Q: The target is a Lon N-terminal domain-containing protein from Gammaproteobacteria.

Target sequence: MQEFAKIAIFPIPDMVAFPGTEVPLHVFEPRYRKMVEESVARNQMIAVCNIEKQISPAKKNSSLQEVLTSNQATYQPRTIFSAGFCNPPEKTKDGRLYVTINIAQRYKLIEEIQTLPYRIAKCSELHDDSTESEALVPLQTKIVNSLTMLTSLESPPQVNGFDRISWLSVDPISFSFKIFQLLRFDSETMQTLLEMTNPKQRLNTISEILNQI

Starting minibinder sequence: MAKTKLIIKGFELIGPNKLKVKLVIEVNGNYIEITKTVKAKDLAKALKKSGDKKALEFFKKQFEEAKKEKKIREFEMESEALLKLFKKRAKQ

A model of the two together, with the target as the first chain:
């Protein structure tokens, strides 16, 4: 019962994106400008991937002109990442692209099917373990309360009813991903959270990190 | 040593006294970035109460610029004093 998708691979150092978030990117390398343009034309998903390692270095002390006319470092992507669809890009006079990728789902890399000019891979969707959403609501509520209290500008602190209602209206599993539109941890922590298929574990980990503040 | 930082990374003026503010709290390389709608006067009051005169003056300048032409202001304004005020209020 496994379905596969062909996804363009955009490895970006220290970048981890989550389902339900928007990722704004500045795209300047020729291969990735081609990737964006072709993916938009083909309605093909683009994966935003943290890296496993750098395969070849970027050119040292590159000028803007060199960056716009040549490819830079080559990276091995992490095998678990998220992907989504790119809005039509905004193009600058010198050819750089400003894009937004709307992240839809998580994926696992199964097989690379194209290497040049940019990578395309056969990927399978990464799903969470089955869990009753209602059992997760207490953790979601705790996280929302912690974030609200940490950002209160009033004395004494109080939960913002509008922001609280909005976040608590999202189902807990979706919340565990969408909250990363607001939250940013170090990239390894974010990668670990992305890879978790146990949504209770993911929410517990988020809550534990917030308690350290 | 563990060091917590509070940074305001800008705001968007979305009404006469309403700002959509980016707040960043950093602990040991972990970041929490929160976008929150606040009243401009409440942020000014908090900065004043914190005692951080440089941050208050900088905020007022950015707010005046937003009212003139550029509703979206991007900057980084760290305030240790405001962080201490937030922590004190959170424990109340």
């Amino acid at each position: 019962m496994q379905e596969f998708a062909k996804i363009a691979i955009f490895p970006i150092p220290d970048m981890v994106a989550f389902p339900g978030t928007e990722v704004p990117l500045h795209v300047f390398e020729p291969r990735y400008r081609k990737m964006v343009e072709e993916s938009v034309a083909r309605n093909q998903m683009i994966a935003v991937c943290n890296i496993e390692k750098q395969i070849s270095p970027a050119k040292k002390n590159s000028s803007l002109q060199e960056v716009l006319t040549s490819n830079q470092a080559t990276y091995q992507p992490r095998t678990i990442f998220s992907a989504g669809f790119c809005n039509p890009p905004e193009k600058t006079k010198d050819g750089r692209l400003y894009v937004t990728i709307n992240i839809a789902q998580r994926y696992k890399l199964i097989e690379e099917i194209q290497t040049l000019p940019y990578r395309i891979a056969k990927c399978s969707e990464l799903h969470d373990d089955s869990t009753e959403s209602e059992a997760l609501v207490p953790l979601q509520t705790k996280i929302v309360n912690s974030l609200t209290m940490l950002t209160s500008l009033e004395s004494p602190p109080q939960v913002n009813g509008f922001d609280r209602i909005s976040w608590l209206s999202v189902d807990p599993i979706s919340f565990s991903f969408k909250i990363f539109q607001l939250l940013r941890f170090d990239s390894e922590t974010m990668q670990t959270l992305l890879e978790m298929t146990n949504p209770k574990q993911r929410l517990n980990t988020i809550s534990e990190i917030l308690n350290q503040i | 040593m563990a060091k917590t930082k509070l940074i305001i990374k800008g705001f968007e003026l979305i009404g006469p006294n309403k700002l959509k503010v980016k707040l960043v709290i950093e602990v040991n390389g972990n970041y929490i970035e929160i976008t929150k709608t606040v009243k401009a006067k409440d942020l000014a009051k908090a900065l004043k109460k914190s005692g951080d005169k440089k941050a208050l003056e900088f905020f007022k300048k950015q707010f005046e610029e937003a009212k003139k032409e550029k509703k979206i202001r991007e900057f980084e304004m760290e305030s240790e004093a405001l962080l201490k005020l937030f922590k004190k209020r959170a424990k109340q």

A: Every structure and binding effect described here is computed, not measured.

Q: What does I32R+K36G do to the binder?

A: It is predicted to weaken binding. Strand 3 trades a hydrophobic side chain for a charge and gains a flexible glycine. Neither parent nor mutant docks reliably, so contacts cannot explain the drop.

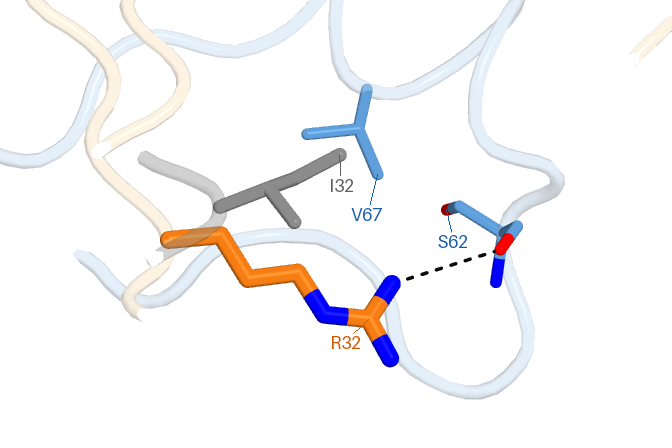
I32R near target S62 and V67, with the parent overlaid on the mutant's pose (old side chain gray, new orange, target residues blue). Dashes in these pictures mark polar contacts in a single prediction; some don't hold up in repeat predictions, and the text doesn't count them.

Q: And I34N, on the same strand?

A: Computed binding goes down. The position may prefer a hydrophobic side chain to a polar amide, though there is no dependable pose to confirm it.

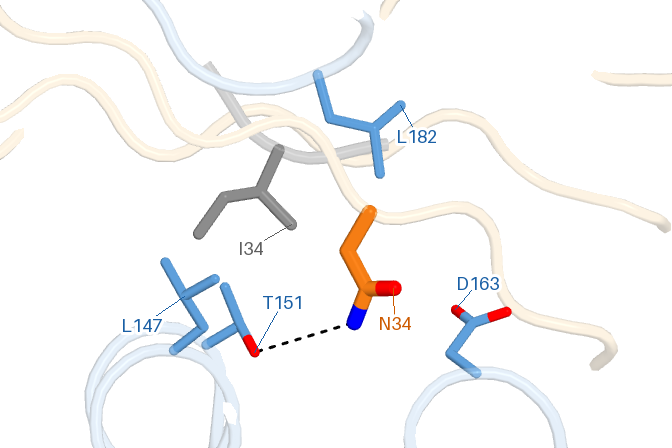
I34N with target L147, T151, D163 and L182.

Q: How does R89L in helix 3 fare?

A: It is predicted to be tolerated, with binding about unchanged. The binder's placement remains uncertain with or without this charge, and the parent keeps its arginine.

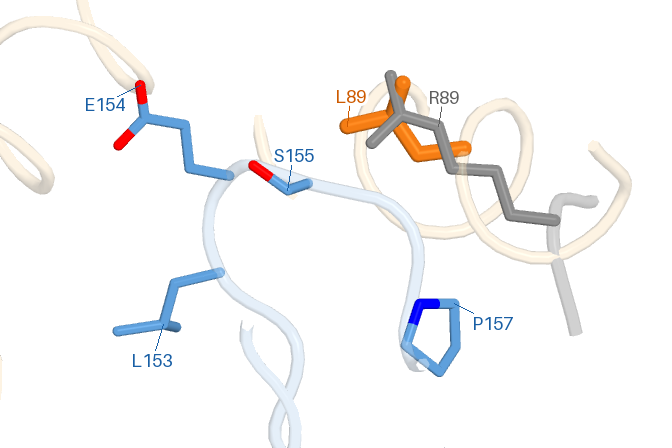
R89L with target L153, E154, S155 and P157.

Q: What about A81S+R89L, both in that helix?

A: This mutant is less likely to bind, by the model. Since R89L alone is neutral, suspicion falls on A81S, perhaps because serine favors helices less than alanine does. No trustworthy contacts are available.

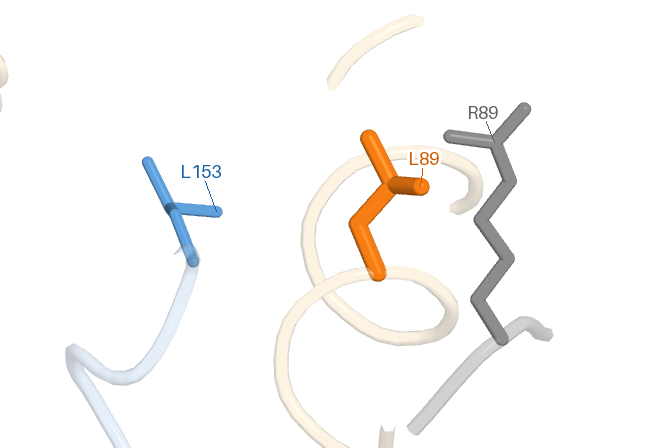
R89L near target L153, with the parent overlaid on the mutant's pose.

Q: And V27I+I32E?

A: The pair is expected to reduce affinity. It adds a little bulk to strand 2 and a negative charge to strand 3. The docking is unresolved, and neither substitution can be singled out.

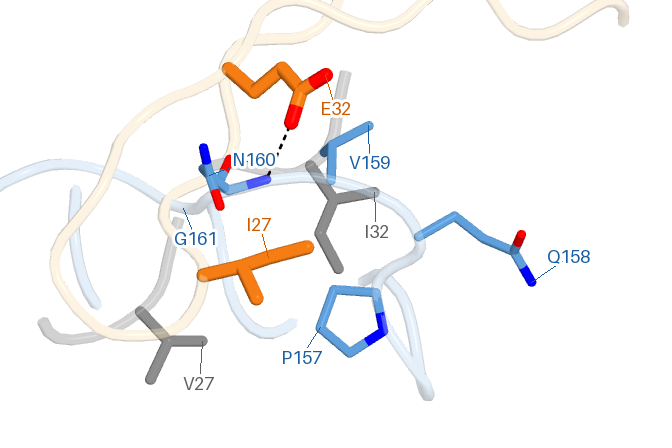
V27I+I32E near target P157 through G161, with the parent overlaid on the mutant's pose.

Q: What happens with L23A?

A: It is predicted to be damaging. Trimming this strand 2 leucine could cost hydrophobic packing within the binder or against the target, but the uncertain poses cannot say which.

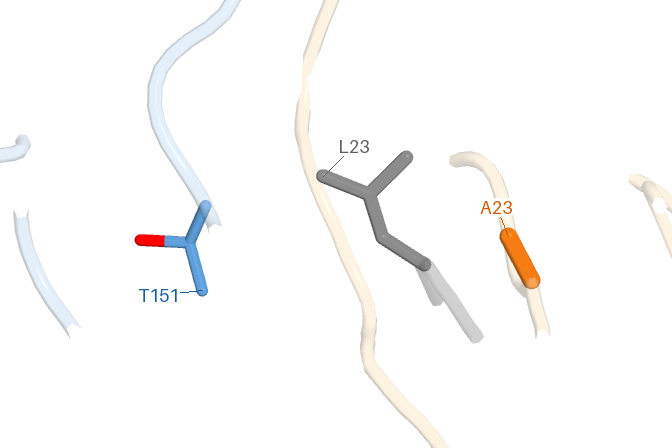
L23A with target T151.

Q: What does I34R do?

A: Computed binding falls, again without a reliable pose. Both arginine and asparagine fare worse than isoleucine, suggesting that this strand 3 position needs a nonpolar side chain.

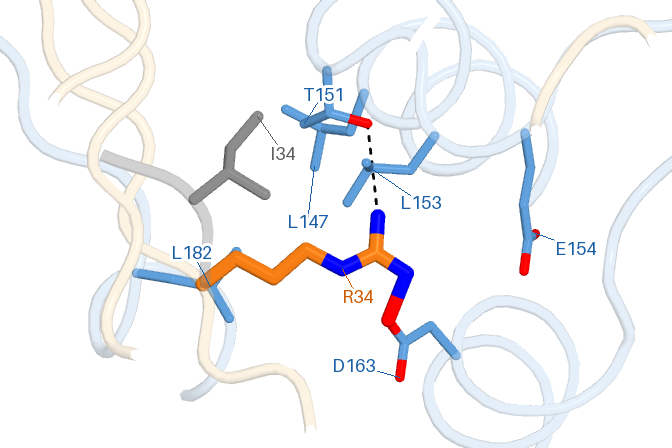
I34R with target L147, T151, L153, E154, D163 and L182.

Q: How about I25F?

A: It is predicted to strengthen binding greatly, and this mutant becomes the parent. The binder now adopts a well-defined pose, with F25 on strand 2 resting against target I213. The larger ring plausibly reaches hydrophobic surface that isoleucine covers poorly.

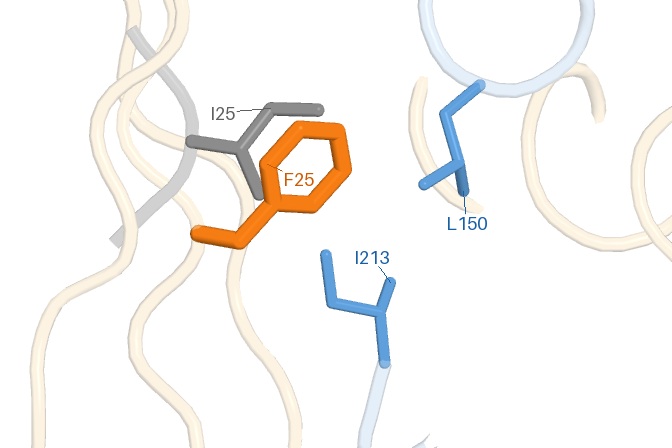
I25F with target L150 and I213.

Q: What does E33V do to this parent?

A: Computed binding holds about level, so the parent stays. Either side chain lies against target R184, and the backbone hydrogen bond from strand 3 to that residue persists, although binder K22 now brings a like charge nearby. The backbone pairing seems to matter more than glutamate's charge.

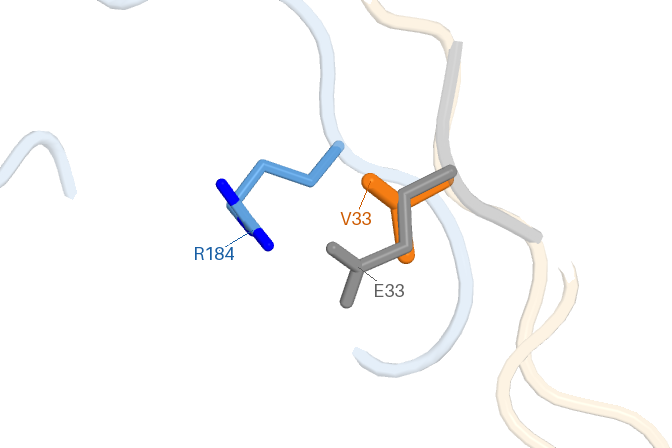
E33V with target R184.

Q: And E33P?

A: The mutant is far less likely to bind, by the model, and loses its defined pose. Proline lacks an amide hydrogen and distorts strands, so it probably disrupts the pairing with target R184 that glutamate and valine both allow.

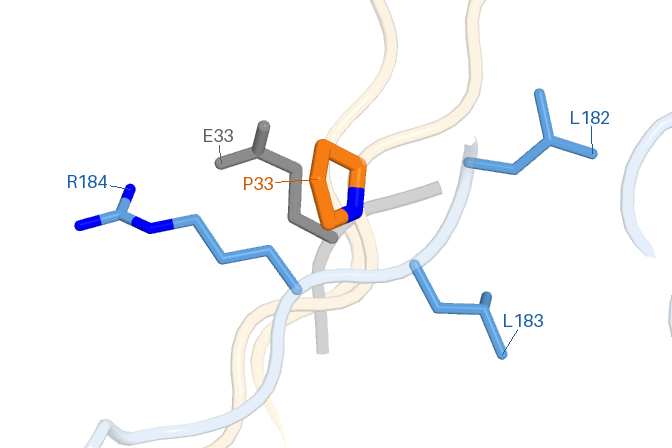
E33P with target L182, L183 and R184.

Q: What comes of I34E+L43P?

A: A large loss of affinity is expected. In the parent, binder I34 touches target L147 and T151, and binder L43 meets target L153; the mutant has no settled placement. A charge on a largely nonpolar patch or a proline in helix 1 could each be responsible.

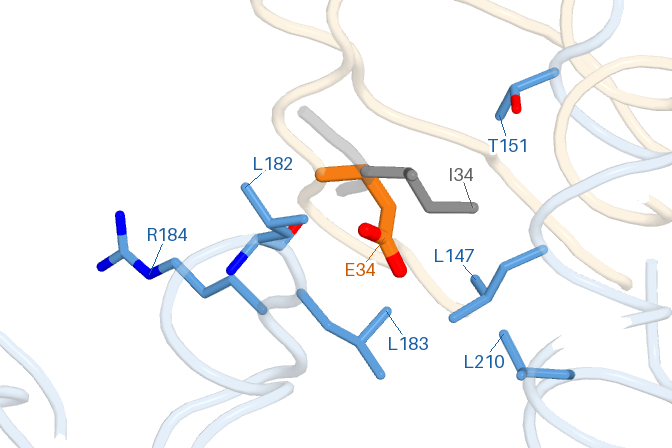
I34E overlaid on the parent's pose, with target L147, T151, L182, L183, R184 and L210.

Q: And N30R+F86I?

A: Together they are predicted to be advantageous, and both carry forward. On strand 3, R30 reaches target I209, where asparagine has no consistent partner. On helix 3, I86 touches only target L150, whereas phenylalanine spans L150 through L153. Binder F25 and A46 gain target L150 and L153 respectively, while binder V27 and R89 lose some packing. The interface seems to resettle, and the credit cannot be divided.

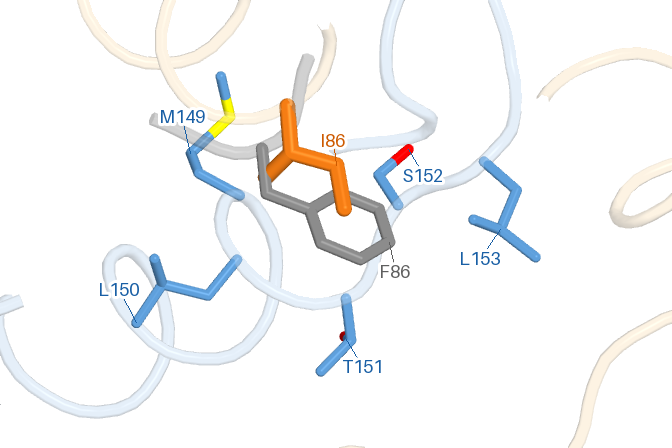
F86I with target M149 through L153.

Q: What about A46V in helix 1?

A: Computed binding goes up, making this the parent. Like alanine, valine contacts target L153, but its extra methyl groups probably fit around that leucine more snugly. Binder L23 now joins it there, binder I34 reaches target F162, and binder K36 forms a salt bridge with target E154.

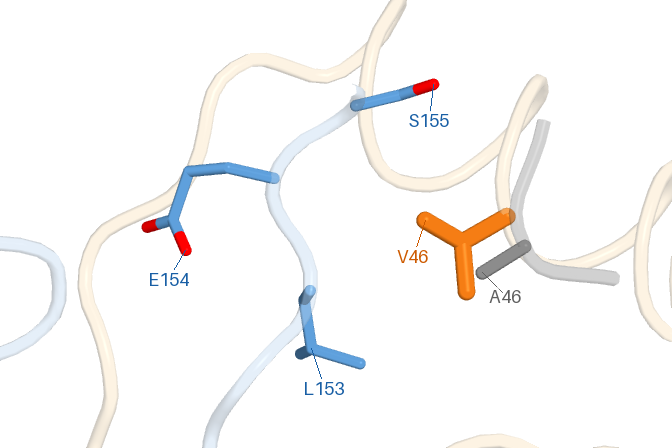
A46V with target L153, E154 and S155.

Q: How does I32W fare?

A: It is predicted to weaken binding sharply. Isoleucine sits against target F185, I209 and I213; tryptophan gives up I209 and spreads onto L147, L150, L183 and L210. Meanwhile binder I34 loses target L147 and L150, and binder R30 swings from target I209 to D186 and T189. The bulky ring apparently wins its contacts by displacing its neighbors.

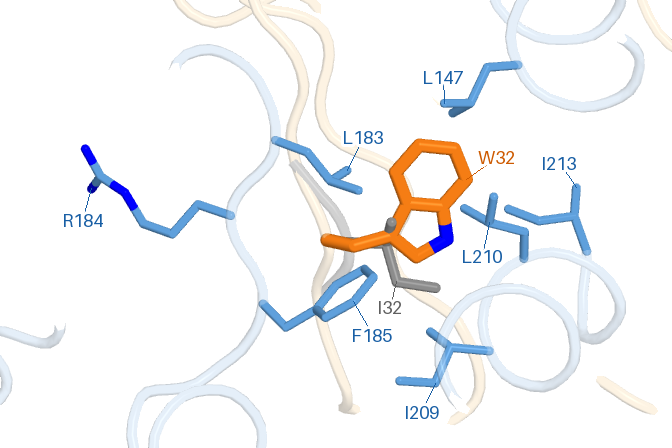
I32W with target L147, L183, R184, F185, I209, L210 and I213.

Q: And F25L+K45L?

A: This pair is predicted to be very damaging. Binder position 25 still touches target L150 and I213, and position 45 in helix 1 still meets target S155, so the local contacts explain little. Elsewhere, binder I34 loses target L150, and binder K36 loses its hydrogen bond to the target's G161 backbone.

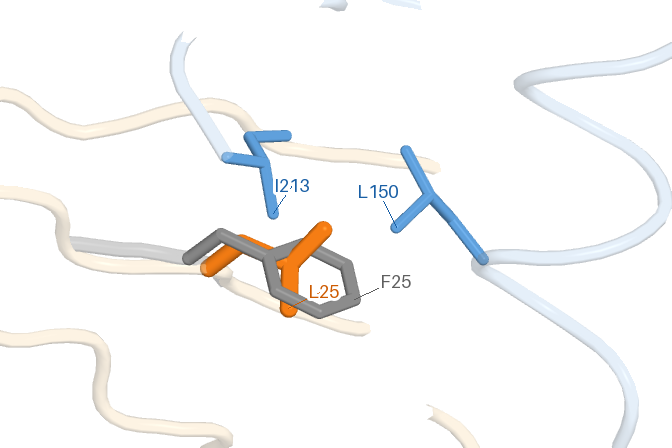
F25L with target L150 and I213.

Q: What does R89L do in the current parent?

A: Here it is expected to reduce affinity. Arginine donates hydrogen bonds to the target backbone at S152 and E154 and leans on P157. Leucine cannot make those bonds and only grazes target M149. Its earlier neutrality may reflect a starting design too poorly seated to benefit from the arginine.

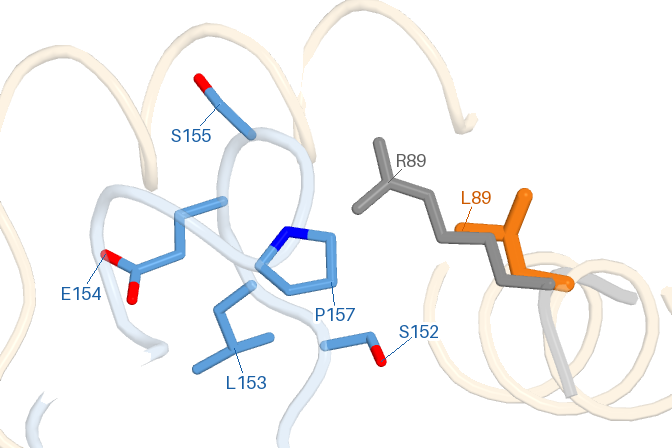
R89L with target S152, L153, E154, S155 and P157.

Q: And F25L alone?

A: Computed binding drops steeply, so this substitution does harm even without K45L. Leucine keeps target I213 but loses L150, binder I34 leaves target F162, and binder K36 loses its links to target E154 and G161. Since leucine does touch target L150 in the double mutant, mere contact seems insufficient. The aromatic ring may seat the interface better than either leucine or isoleucine.

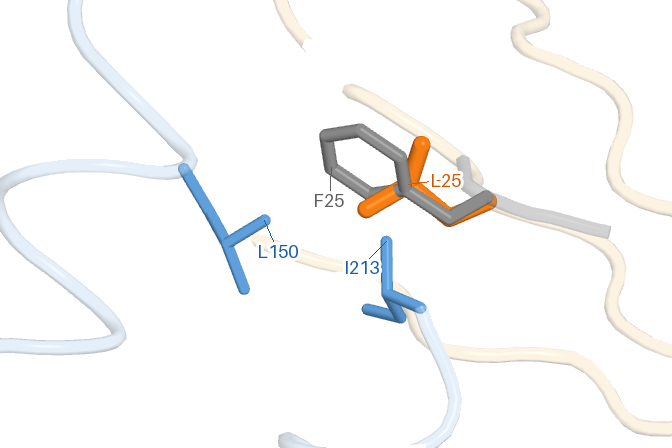
F25L with target L150 and I213.

Q: What about D42H+L82E?

A: By the model, this mutant is much less likely to bind. In helix 1, H42 hydrogen-bonds to target E154, which aspartate simply lies against. In helix 3, E82 puts a charge where leucine meets hydrophobic target L153. Binder L23 loses that same partner, and the binder's K36 salt bridge disappears. Burying glutamate is a plausible cause, but the substitutions are not separated.

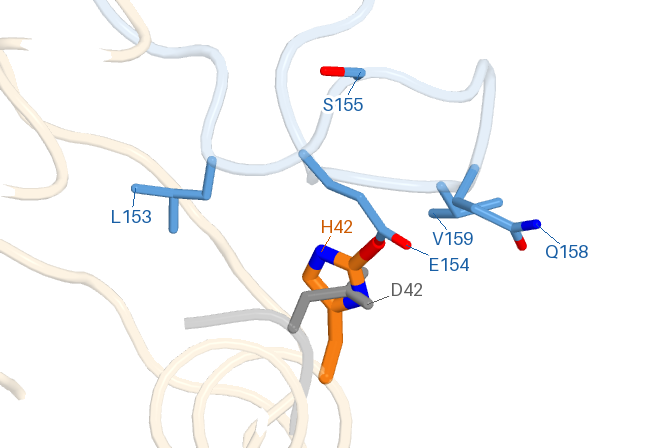
D42H with target L153, E154, S155, Q158 and V159.

Q: Which design comes out best overall?

A: The one carrying I25F+N30R+A46V+F86I. It has a confidently modelled interface and is predicted to bind far better than the start.

Its sequence: MAKTKLIIKGFELIGPNKLKVKLVFEVNGRYIEITKTVKAKDLAKVLKKSGDKKALEFFKKQFEEAKKEKKIREFEMESEALLKLIKKRAKQ

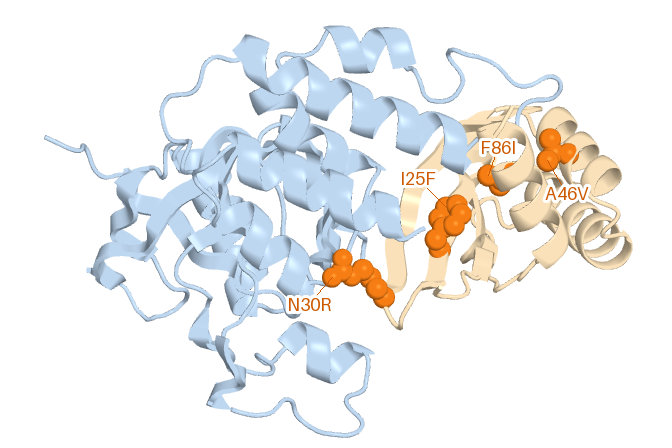
The whole final complex, with the target pale blue, the binder pale orange and side chains that differ from the start as orange spheres.

Q: What does this target want from a binder?

A: The predictions favor a paired strand flanked by well-fitted hydrophobic side chains. Binder E33 and T35 bond backbone to backbone with target R184 and L182. Beside them, aromatic binder F25 covers target L150 and I213, binder I32 fits against target F185, I209 and I213, and binder I34 meets target L147, L150, T151 and F162.

Target L153 is surrounded by the binder's aliphatic L23, V38, L43, V46, L82 and I86, with valine preferred to alanine at 46. Long, positive binder side chains add polar links: K36 to target E154 and the nearby backbone, and R89 to the target backbone at S152 and E154.

The predictions disfavor proline in the pairing strand, leucine or isoleucine at binder position 25, tryptophan at 32, polar or charged residues at 34, alanine at 23 and, once the binder is seated, leucine at 89. Proline at 43 and a charge at 82 also look risky, though that evidence comes only from double mutants.